# Fitting a nanobody to an L7Ae-like protein

The starting design is a nanobody that rests all three of its binding loops, CDR1 to CDR3, on two helices and the adjoining stretches of a 50S ribosomal protein L7Ae-like protein from Clostridia.

Target sequence: MLFYNSLQRRVLMKLEELAKVQITVGTKSLMRRLNADEVQEVFLADDADLYLKQKVTTLCDERNVPVNKVRSMQELGQACGVKVDTAAVGVLK

Starting nanobody: EVQLLESGGGLVQPGGSLRLSCAASGRKSSTLIGAWFRQAPGKERELVSEIYGTGTIHYADSVKGRFTISRDNSKNTLYLQMNSLKPEDTAVYYCNARRRLSGLLKDYWGQGTLVTVSS

Predicted complex (target, then binder):
Amino acid sequence: MLFYNSLQRRVLMKLEELAKVQITVGTKSLMRRLNADEVQEVFLADDADLYLKQKVTTLCDERNVPVNKVRSMQELGQACGVKVDTAAVGVLK
Amino acid sequence: EVQLLESGGGLVQPGGSLRLSCAASGRKSSTLIGAWFRQAPGKERELVSEIYGTGTIHYADSVKGRFTISRDNSKNTLYLQMNSLKPEDTAVYYCNARRRLSGLLKDYWGQGTLVTVSS
């Protein structure tokens, strides 16, 4: 999805590109890094806990960080090379 | 640590087939990308094919339709089935595995296996 903004234009990363960049895995670590302005894009699993999704989305909106939705925690975990289901991933600046 | 060992290279006539294998040993962890690269004499090393942890596959245009990448996670082995081989495919073929350790990317490389396509 292309974002149109008077100050910015962005193209979301493809999921497989997570294998080529520095990331932080897990909601707690992600929230910390977002508050430190260290995150350029977030991947968020659609089947993750609703409250956690709301918290992540709200902070990303506040920080003007795009959110890329992924179908499942399993798919996101596989894309990141981890053996566990993964709710959220941040691409580090 | 991880070690990669390629096998299956050799001399083959044009139009022939070969199957390369890359066995991973050492620490067991998930692979982000399994890939085959090749380097022909006097040329830079180039990506041939790659398979992601998600199962997404990419091929170089020069091999699309002739080569098939696959993996067997139970054997920690990456394969490259090479069909309809051409003299232009002559190169040393290298196995590459990319893994993630605490968010950091690490690439592992095999020693290479020579493929020669000649009459």
């Amino acid at each position: 999805m292309l974002f149109y903004n008077s100050l910015q234009r962005r193209v979301l990363m493809k999921l497989e590109e997570l294998a080529k960049v520095q990331i932080t895995v897990g909601t707690k670590s992600l929230m910390r890094r977002l508050n430190a302005d260290e995150v350029q894009e977030v991947f968020l699993a659609d089947d993750a806990d609703l409250y956690l999704k709301q918290k992540v989305t709200t902070l990303c909106d506040e920080r003007n960080v795009p959110v890329n939705k992924v179908r499942s925690m399993q798919e996101l975990g596989q894309a990141c090379g981890v053996k566990v289901d993964t709710a959220a991933v941040g691409v580090l600046k | 640590e991880v070690q990669l060992l390629e096998s299956g290279g050799g001399l083959v006539q044009p139009g022939g087939s070969l199957r390369l294998s890359c066995a991973a040993s050492g620490r067991k962890s998930s692979t982000l990308i399994g890939a085959w690269f090749r380097q022909a004499p006097g040329k830079e090393r180039e990506l041939v094919s790659e398979i992601y942890g998600t199962g997404t596959i990419h091929y170089a245009d020069s091999v699309k339709g002739r080569f098939t990448i696959s993996r067997d996670n139970s054997k920690n082995t990456l394969y490259l089935q090479m069909n309809s081989l051409k003299p232009e495919d002559t190169a040393v073929y290298y196995c590459n595995a990319r893994r993630r350790l605490s968010g950091l990317l690490k690439d592992y490389w095999g020693q290479g296996t020579l493929v020669t396509v000649s009459s």

Numbering runs sequentially along each chain, not by an antibody scheme. In CDR1, Ser30, Leu32 and Ile33 together cover target Ala19, Cys80 and Gly81. In CDR2, Tyr52 lies across target Glu16, Ala19 and Lys20, and Thr54 meets target Ala79. In CDR3, Arg100 hydrogen-bonds to the target backbone, while Leu105 rests against target Ala19, Lys20 and Val21.

All structures and binding changes here are computational predictions, not observations. Each trial mutates the current lead, the best nanobody so far.

## Trial 1

Does changing Leu32 to Ile and Tyr52 to Asp weaken or strengthen binding? It weakens predicted binding. Leu32 sits against target Ala19, Cys80 and Gly81, and Tyr52 hydrogen-bonds to target Lys20, but the variant has no reliable placement. Aspartate removes a ring and brings negative charge near target Glu16, a possible cause.

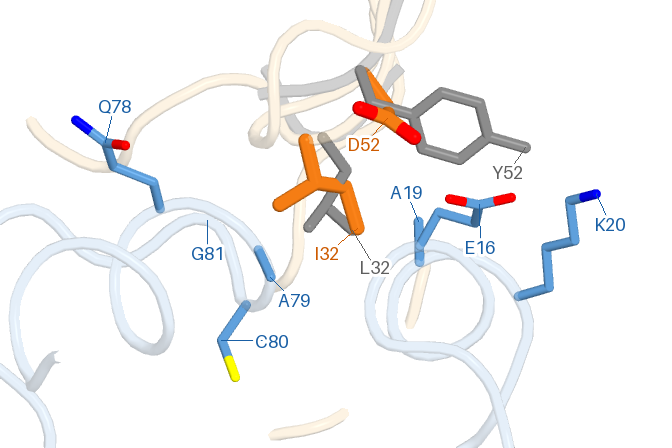
Leu32 to Ile and Tyr52 to Asp, with old side chains gray, new ones orange, and target residues including Glu16, Ala19 and Cys80 blue. Each close-up shows one of several predicted models, with close polar atoms joined by dashes; some don't hold up in repeat predictions, and the text doesn't count them.

## Trial 2

True or false: with Arg98 to Ile and Leu104 to Tyr, the nanobody no longer binds as well as the current lead. True, it is predicted to bind less well. In CDR3, Arg98 only grazes target Ala19 and Lys20, and Leu104 brushes target Gln22. These light contacts do not explain the loss, and the variant's position is uncertain.

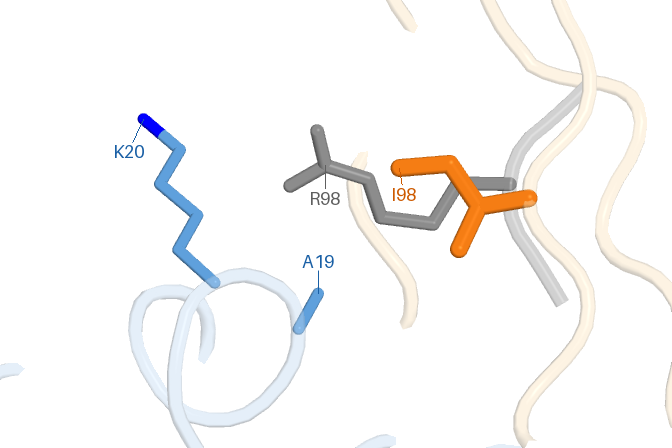
Arg98 to Ile, overlaid on the earlier pose beside target Ala19 and Lys20.

## Trial 3

What verdict would you give Tyr52 to Phe with Thr56 to Val? Favourable; predicted binding goes up, and both mutations are kept. Phe52 retains the ring's contacts with target Glu16, Ala19 and Lys20 but gives up the hydrogen bond to that lysine, which now forms a salt bridge with binder Glu50. Val56 settles against target Glu16, which threonine only skims. The new charge pair and closer packing may outweigh the lost bond.

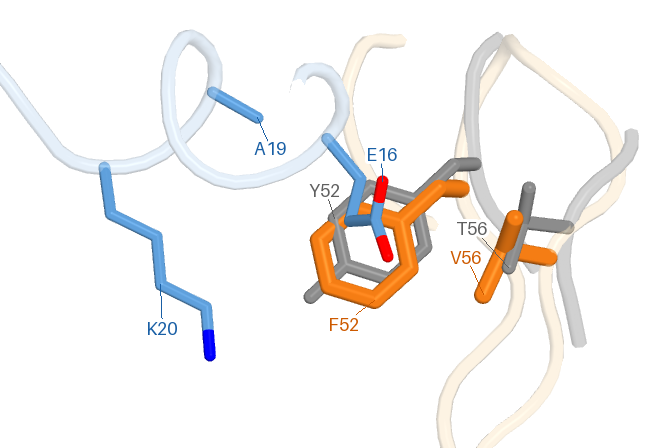
Tyr52 to Phe and Thr56 to Val beside target Glu16, Ala19 and Lys20.

## Trial 4

Does Phe52 to Tyr with Arg100 to Ile weaken or strengthen the association? It greatly weakens the modelled association, leaving no dependable pose. Arg100 hydrogen-bonds to the backbone of target Leu18, Val21 and Cys80, which isoleucine's side chain cannot do. Since the starting design accommodates Tyr52, losing arginine is the likelier cause.

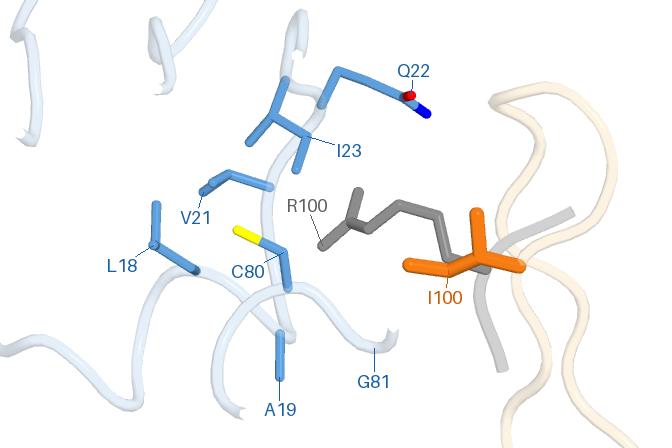
Arg100 to Ile, overlaid on the earlier pose near target Leu18, Val21 and Cys80.

## Trial 5

True or false: with Thr54 to Val and Leu105 to Gln, the nanobody binds at least as well as the current lead. False; predicted binding is far weaker. Thr54 contacts target Ala79, and Leu105 covers target Lys20 and Val21. The new contacts are uncertain, but polar glutamine may suit that hydrocarbon surface poorly, and valine removes threonine's hydroxyl.

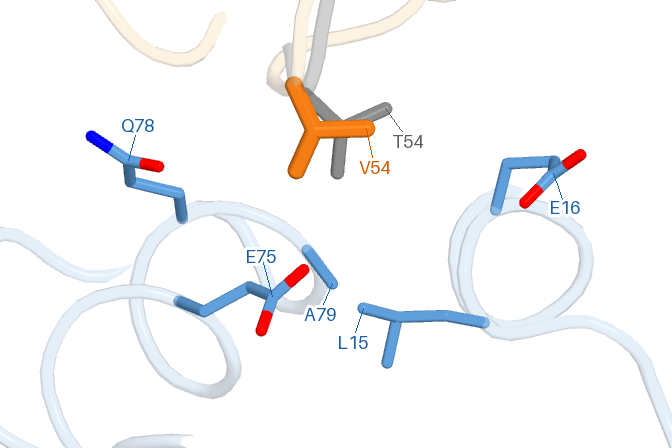
Thr54 to Val, overlaid on the earlier pose near target Glu16 and Ala79.

## Trial 6

How would you judge Ser29 to Arg with Leu32 to Tyr? Unfavourable; computed binding drops sharply, with no trustworthy placement. Ser29 just reaches target Lys83, which could repel arginine. Tyrosine may also be too bulky for leucine's place against target Ala19, Cys80 and Gly81.

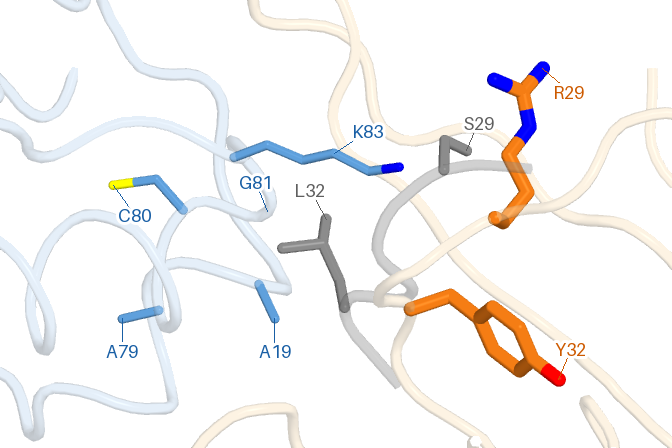
Ser29 to Arg and Leu32 to Tyr, overlaid on the earlier pose near target Ala19, Cys80 and Lys83.

## Trial 7

Do Leu32 to Arg and Arg98 to Thr loosen or tighten binding? They loosen it greatly in the prediction, and the pose is unresolved. Arg32 would push a long, charged side chain onto the largely nonpolar patch at target Ala19 and Cys80. Losing Arg98's light contact with target Ala19 and Lys20 may also matter.

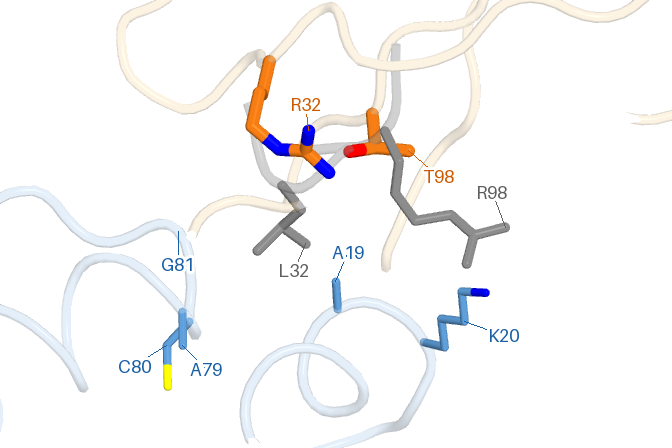
Leu32 to Arg and Arg98 to Thr, overlaid on the earlier pose near target Ala19, Lys20 and Cys80.

## Trial 8

True or false: Arg100 to Tyr with Gly103 to Phe falls short of the current lead. True, it is expected to bind far less well. No clear pose emerges. Tyrosine's single hydroxyl probably cannot replace arginine's spread of hydrogen bonds, and phenylalanine adds bulk where glycine skims target Gln22 and Ile23.

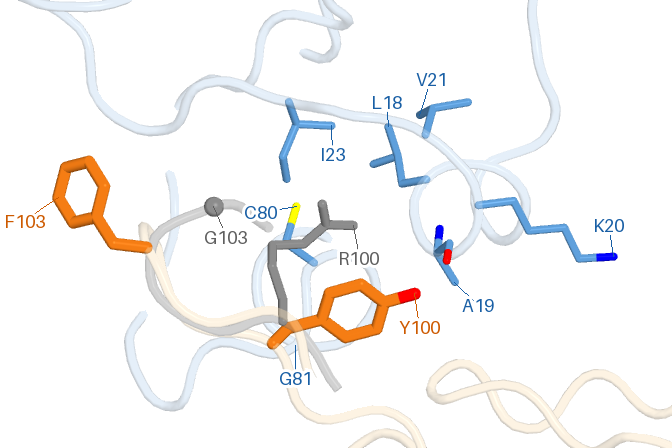
Arg100 to Tyr and Gly103 to Phe, overlaid on the earlier pose near target Leu18, Val21 and Ile23.

## Trial 9

What is your verdict on Leu32 to Met with Leu104 to Ile? Unfavourable; predicted binding falls steeply. Both mutations preserve hydrophobic character, one by target Ala19 and Cys80, the other by target Gln22, yet the variant cannot be placed reliably. The contacts do not explain so large a loss.

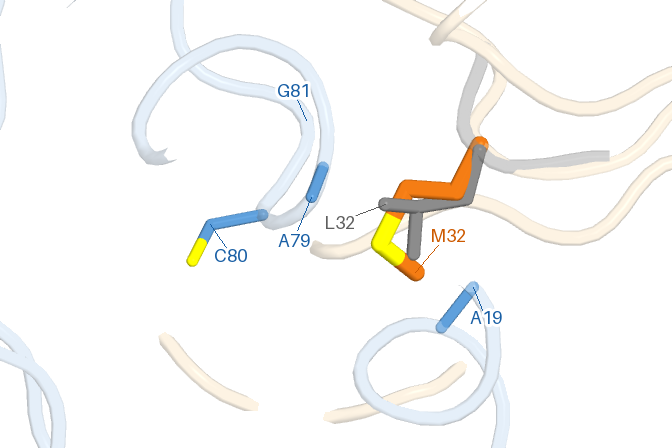
Leu32 to Met beside target Ala19, Ala79, Cys80 and Gly81.

## Trial 10

Does Arg100 to Phe with Leu104 to Ser weaken or strengthen binding? It severely weakens computed binding, leaving the new contacts unknown. Phenylalanine might cover target Ile23 as arginine does, but its ring has no donors for the target backbone. Serine meanwhile shortens a side chain that brushes target Gln22.

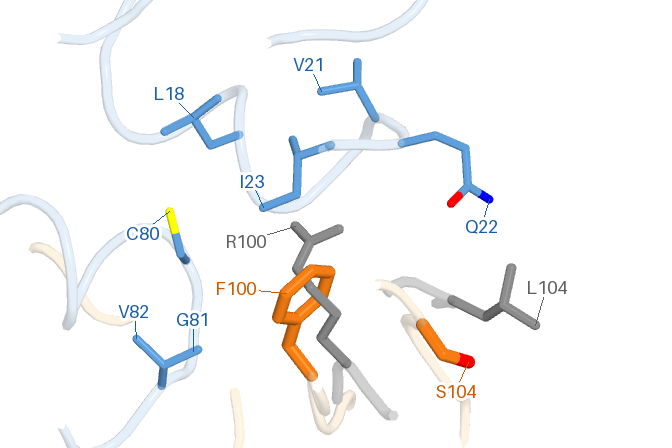
Arg100 to Phe and Leu104 to Ser, overlaid on the earlier pose near target Val21, Gln22 and Ile23.

## Trial 11

True or false: Ser30 to Arg with Leu104 to Pro matches or beats the current lead. False; modelled binding is much weaker, with no convincing pose. Little Ser30 fits against target Gly81, where arginine could be crowded or repelled by target Lys83. Proline might also distort CDR3.

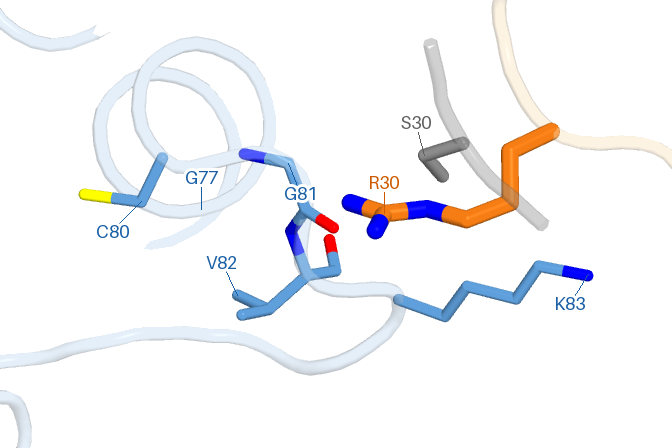
Ser30 to Arg, overlaid on the earlier pose near target Gly81 and Lys83.

## Trial 12

How would you rate Ser30 to Glu with Arg100 to Gly? Unfavourable; predicted binding plunges, and the placement is uncertain. Glycine has no side chain to reach the target backbone or Ile23, and it may loosen CDR3. Glutamate adds size and charge beside target Gly81.

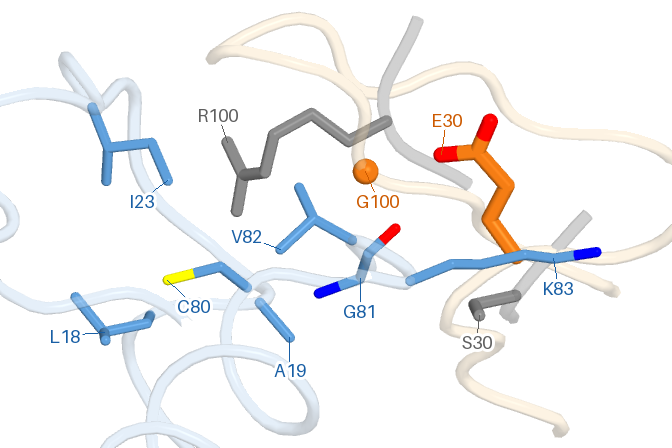
Ser30 to Glu and Arg100 to Gly, overlaid on the earlier pose near target Leu18, Ile23 and Gly81.

## Trial 13

Do Phe52 to Ser and Arg100 to Glu weaken or strengthen the association? They greatly weaken the predicted association, with no settled pose. Serine removes the ring covering target Glu16, Ala19 and Lys20. Glutamate would face the target's backbone oxygens with negative charge instead of hydrogen-bond donors. Either could be costly.

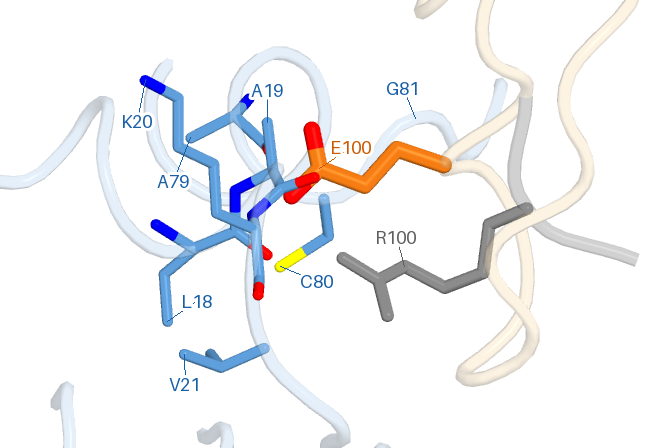
Arg100 to Glu, overlaid on the earlier pose near target Leu18, Val21 and Cys80.

## Trial 14

True or false: with Ile33 to Asp and Arg100 to Leu, binding slips below that of the current lead. True, predicted binding is far lower. The pose is unclear, but aspartate could bury a charge where Ile33 meets target Ala19 and Lys20, and leucine cannot reproduce arginine's hydrogen bonds.

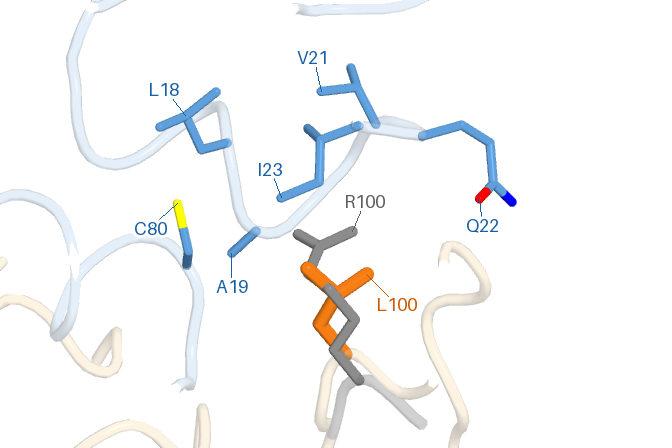
Arg100 to Leu, overlaid on the earlier pose near target Leu18, Ile23 and Cys80.

## Trial 15

What verdict fits Leu32 to Tyr with Leu104 to Ile? Unfavourable; expected binding drops heavily, without a reliable placement. Tyrosine may again crowd target Ala19 and Cys80. However, Ile104, by target Gln22, also appears in trial 9, so neither mutation can be singled out.

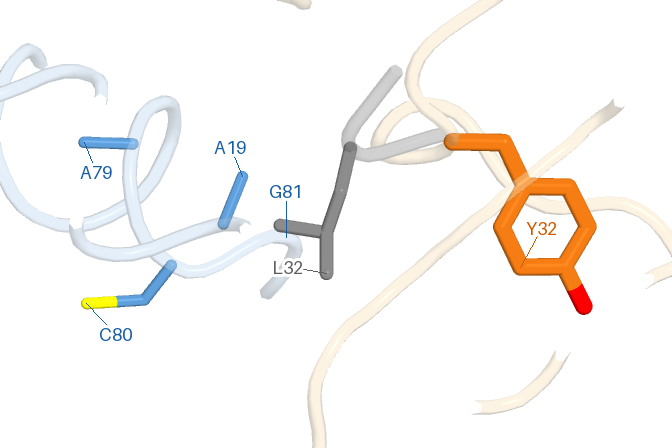
Leu32 to Tyr, overlaid on the earlier pose near target Ala19, Cys80 and Gly81.

## Trial 16

Does Ser30 to Asn with Leu32 to Val weaken or strengthen binding? It strengthens predicted binding, and both mutations join the current lead. Val32 keeps leucine's contacts with target Ala19 and Cys80 but no longer presses on Gly81, and Asn30 touches that glycine more lightly than serine does. Reduced contact does not itself explain the gain, though compact valine may let CDR1 sit more comfortably.

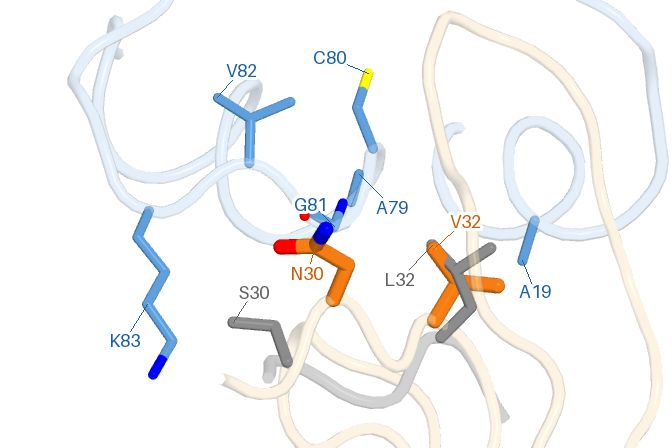
Ser30 to Asn and Leu32 to Val beside target Ala19, Cys80 and Gly81.

## Trial 17

True or false: Ser29 to Met with Gly53 to Gln binds at least as well as the current lead. False; computed binding is much poorer, and the pose is indeterminate. Ser29 grazes target Lys83, and Gly53 grazes target Gln78. There may be too little room for one or both longer side chains.

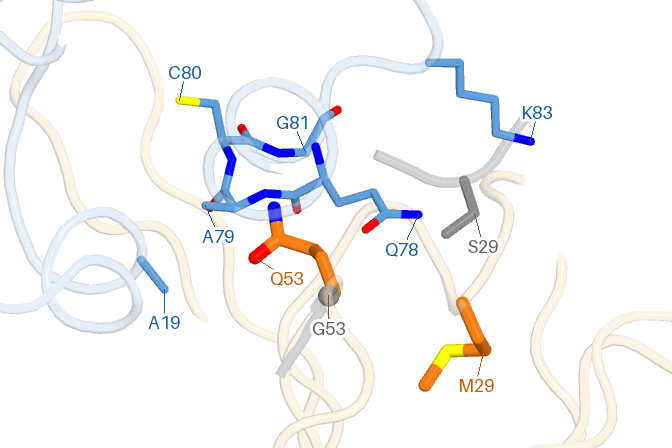
Ser29 to Met and Gly53 to Gln, overlaid on the earlier pose near target Gln78 and Lys83.

## Trial 18

How would you judge Asn30 to Gly with Phe52 to Leu? Unfavourable; predicted binding goes down. Position 30 still brushes target Gly81, but Leu52 holds only target Glu16, losing Ala19 and Lys20. Binder Thr54 gains packing against target Glu16, while binder Leu105 loses it against target Ala19. A flat ring seems to span this helix better than leucine.

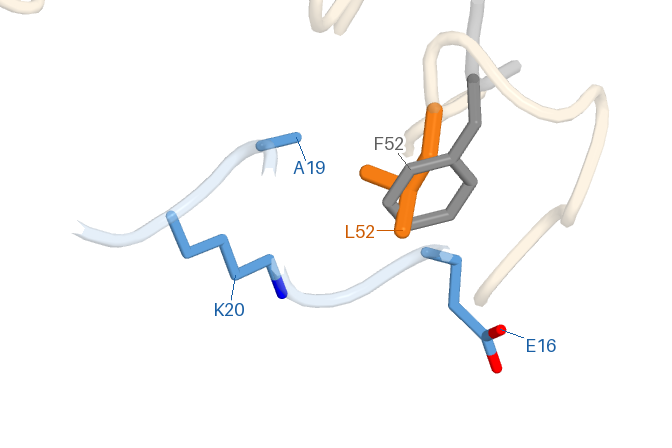
Phe52 to Leu beside target Glu16, Ala19 and Lys20.

## Trial 19

Do Gly53 to Ala and Thr54 to Ile weaken or strengthen the association? They strengthen the modelled association, and both are kept. Where glycine hardly reaches target Gln78, Ala53 nestles against it and forms a backbone hydrogen bond. In the current lead, Thr54 hydrogen-bonds to target Glu16 and rests on Ala79. Ile54 trades that bond for packing across target Leu15, Glu16, Gln78 and Ala79. Fuller coverage of both helices plausibly explains the pair's gain.

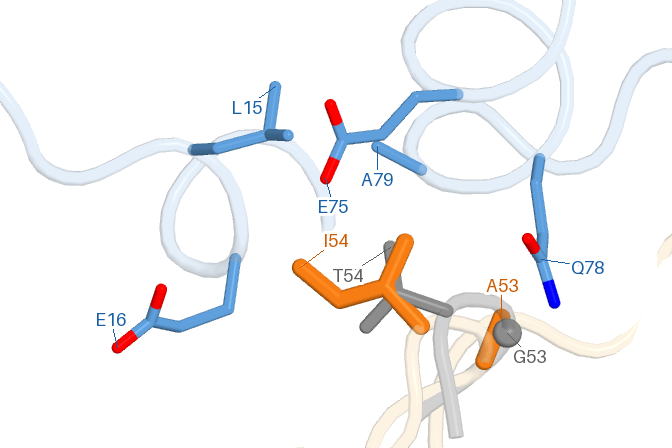
Gly53 to Ala and Thr54 to Ile beside target Leu15, Glu16, Gln78 and Ala79.

## What this target wants

The best design comes from trial 19 and carries Ser30 to Asn, Leu32 to Val, Tyr52 to Phe, Gly53 to Ala, Thr54 to Ile and Thr56 to Val. It is predicted to bind far better than the start, with moderate confidence in its interface.

Final nanobody: EVQLLESGGGLVQPGGSLRLSCAASGRKSNTVIGAWFRQAPGKERELVSEIFAIGVIHYADSVKGRFTISRDNSKNTLYLQMNSLKPEDTAVYYCNARRRLSGLLKDYWGQGTLVTVSS

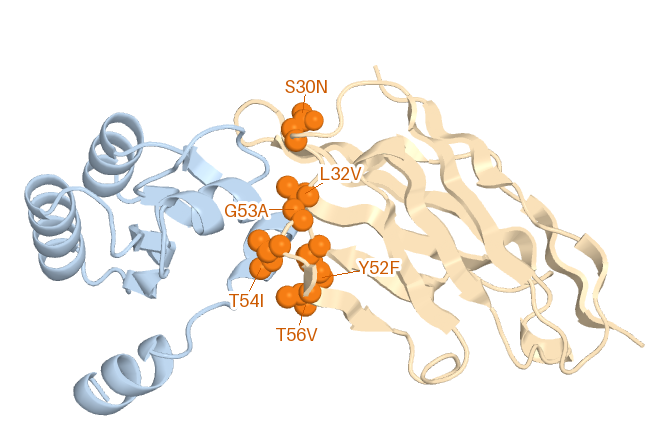
The final complex, with the target pale blue, the binder pale orange and side chains that differ from the start as orange spheres.

Because mutations come in pairs, individual preferences remain inferences. In CDR3, the predictions favor Arg100 for hydrogen bonds to the backbone of target Leu18, Val21 and Cys80; every variant replacing it fares far worse. Nonpolar Leu105 lies alongside, and Arg98 ends up hydrogen-bonded to the backbone of target Ala19.

In CDR1 and CDR2, they favor a closely fitted nonpolar surface: compact Val32 and hydrophobic Ile33 against target Ala19, an aromatic ring at binder position 52, small Ala53 against target Gln78, Ile54 bridging the helices and Val56 on target Glu16. Binder Glu50 supplies an opposite charge for target Lys20.

They disfavor long or bulky side chains at binder position 32, polar replacements at 33 or 105, loss of the ring at 52, and added arginine at 29 or 30 near target Lys83.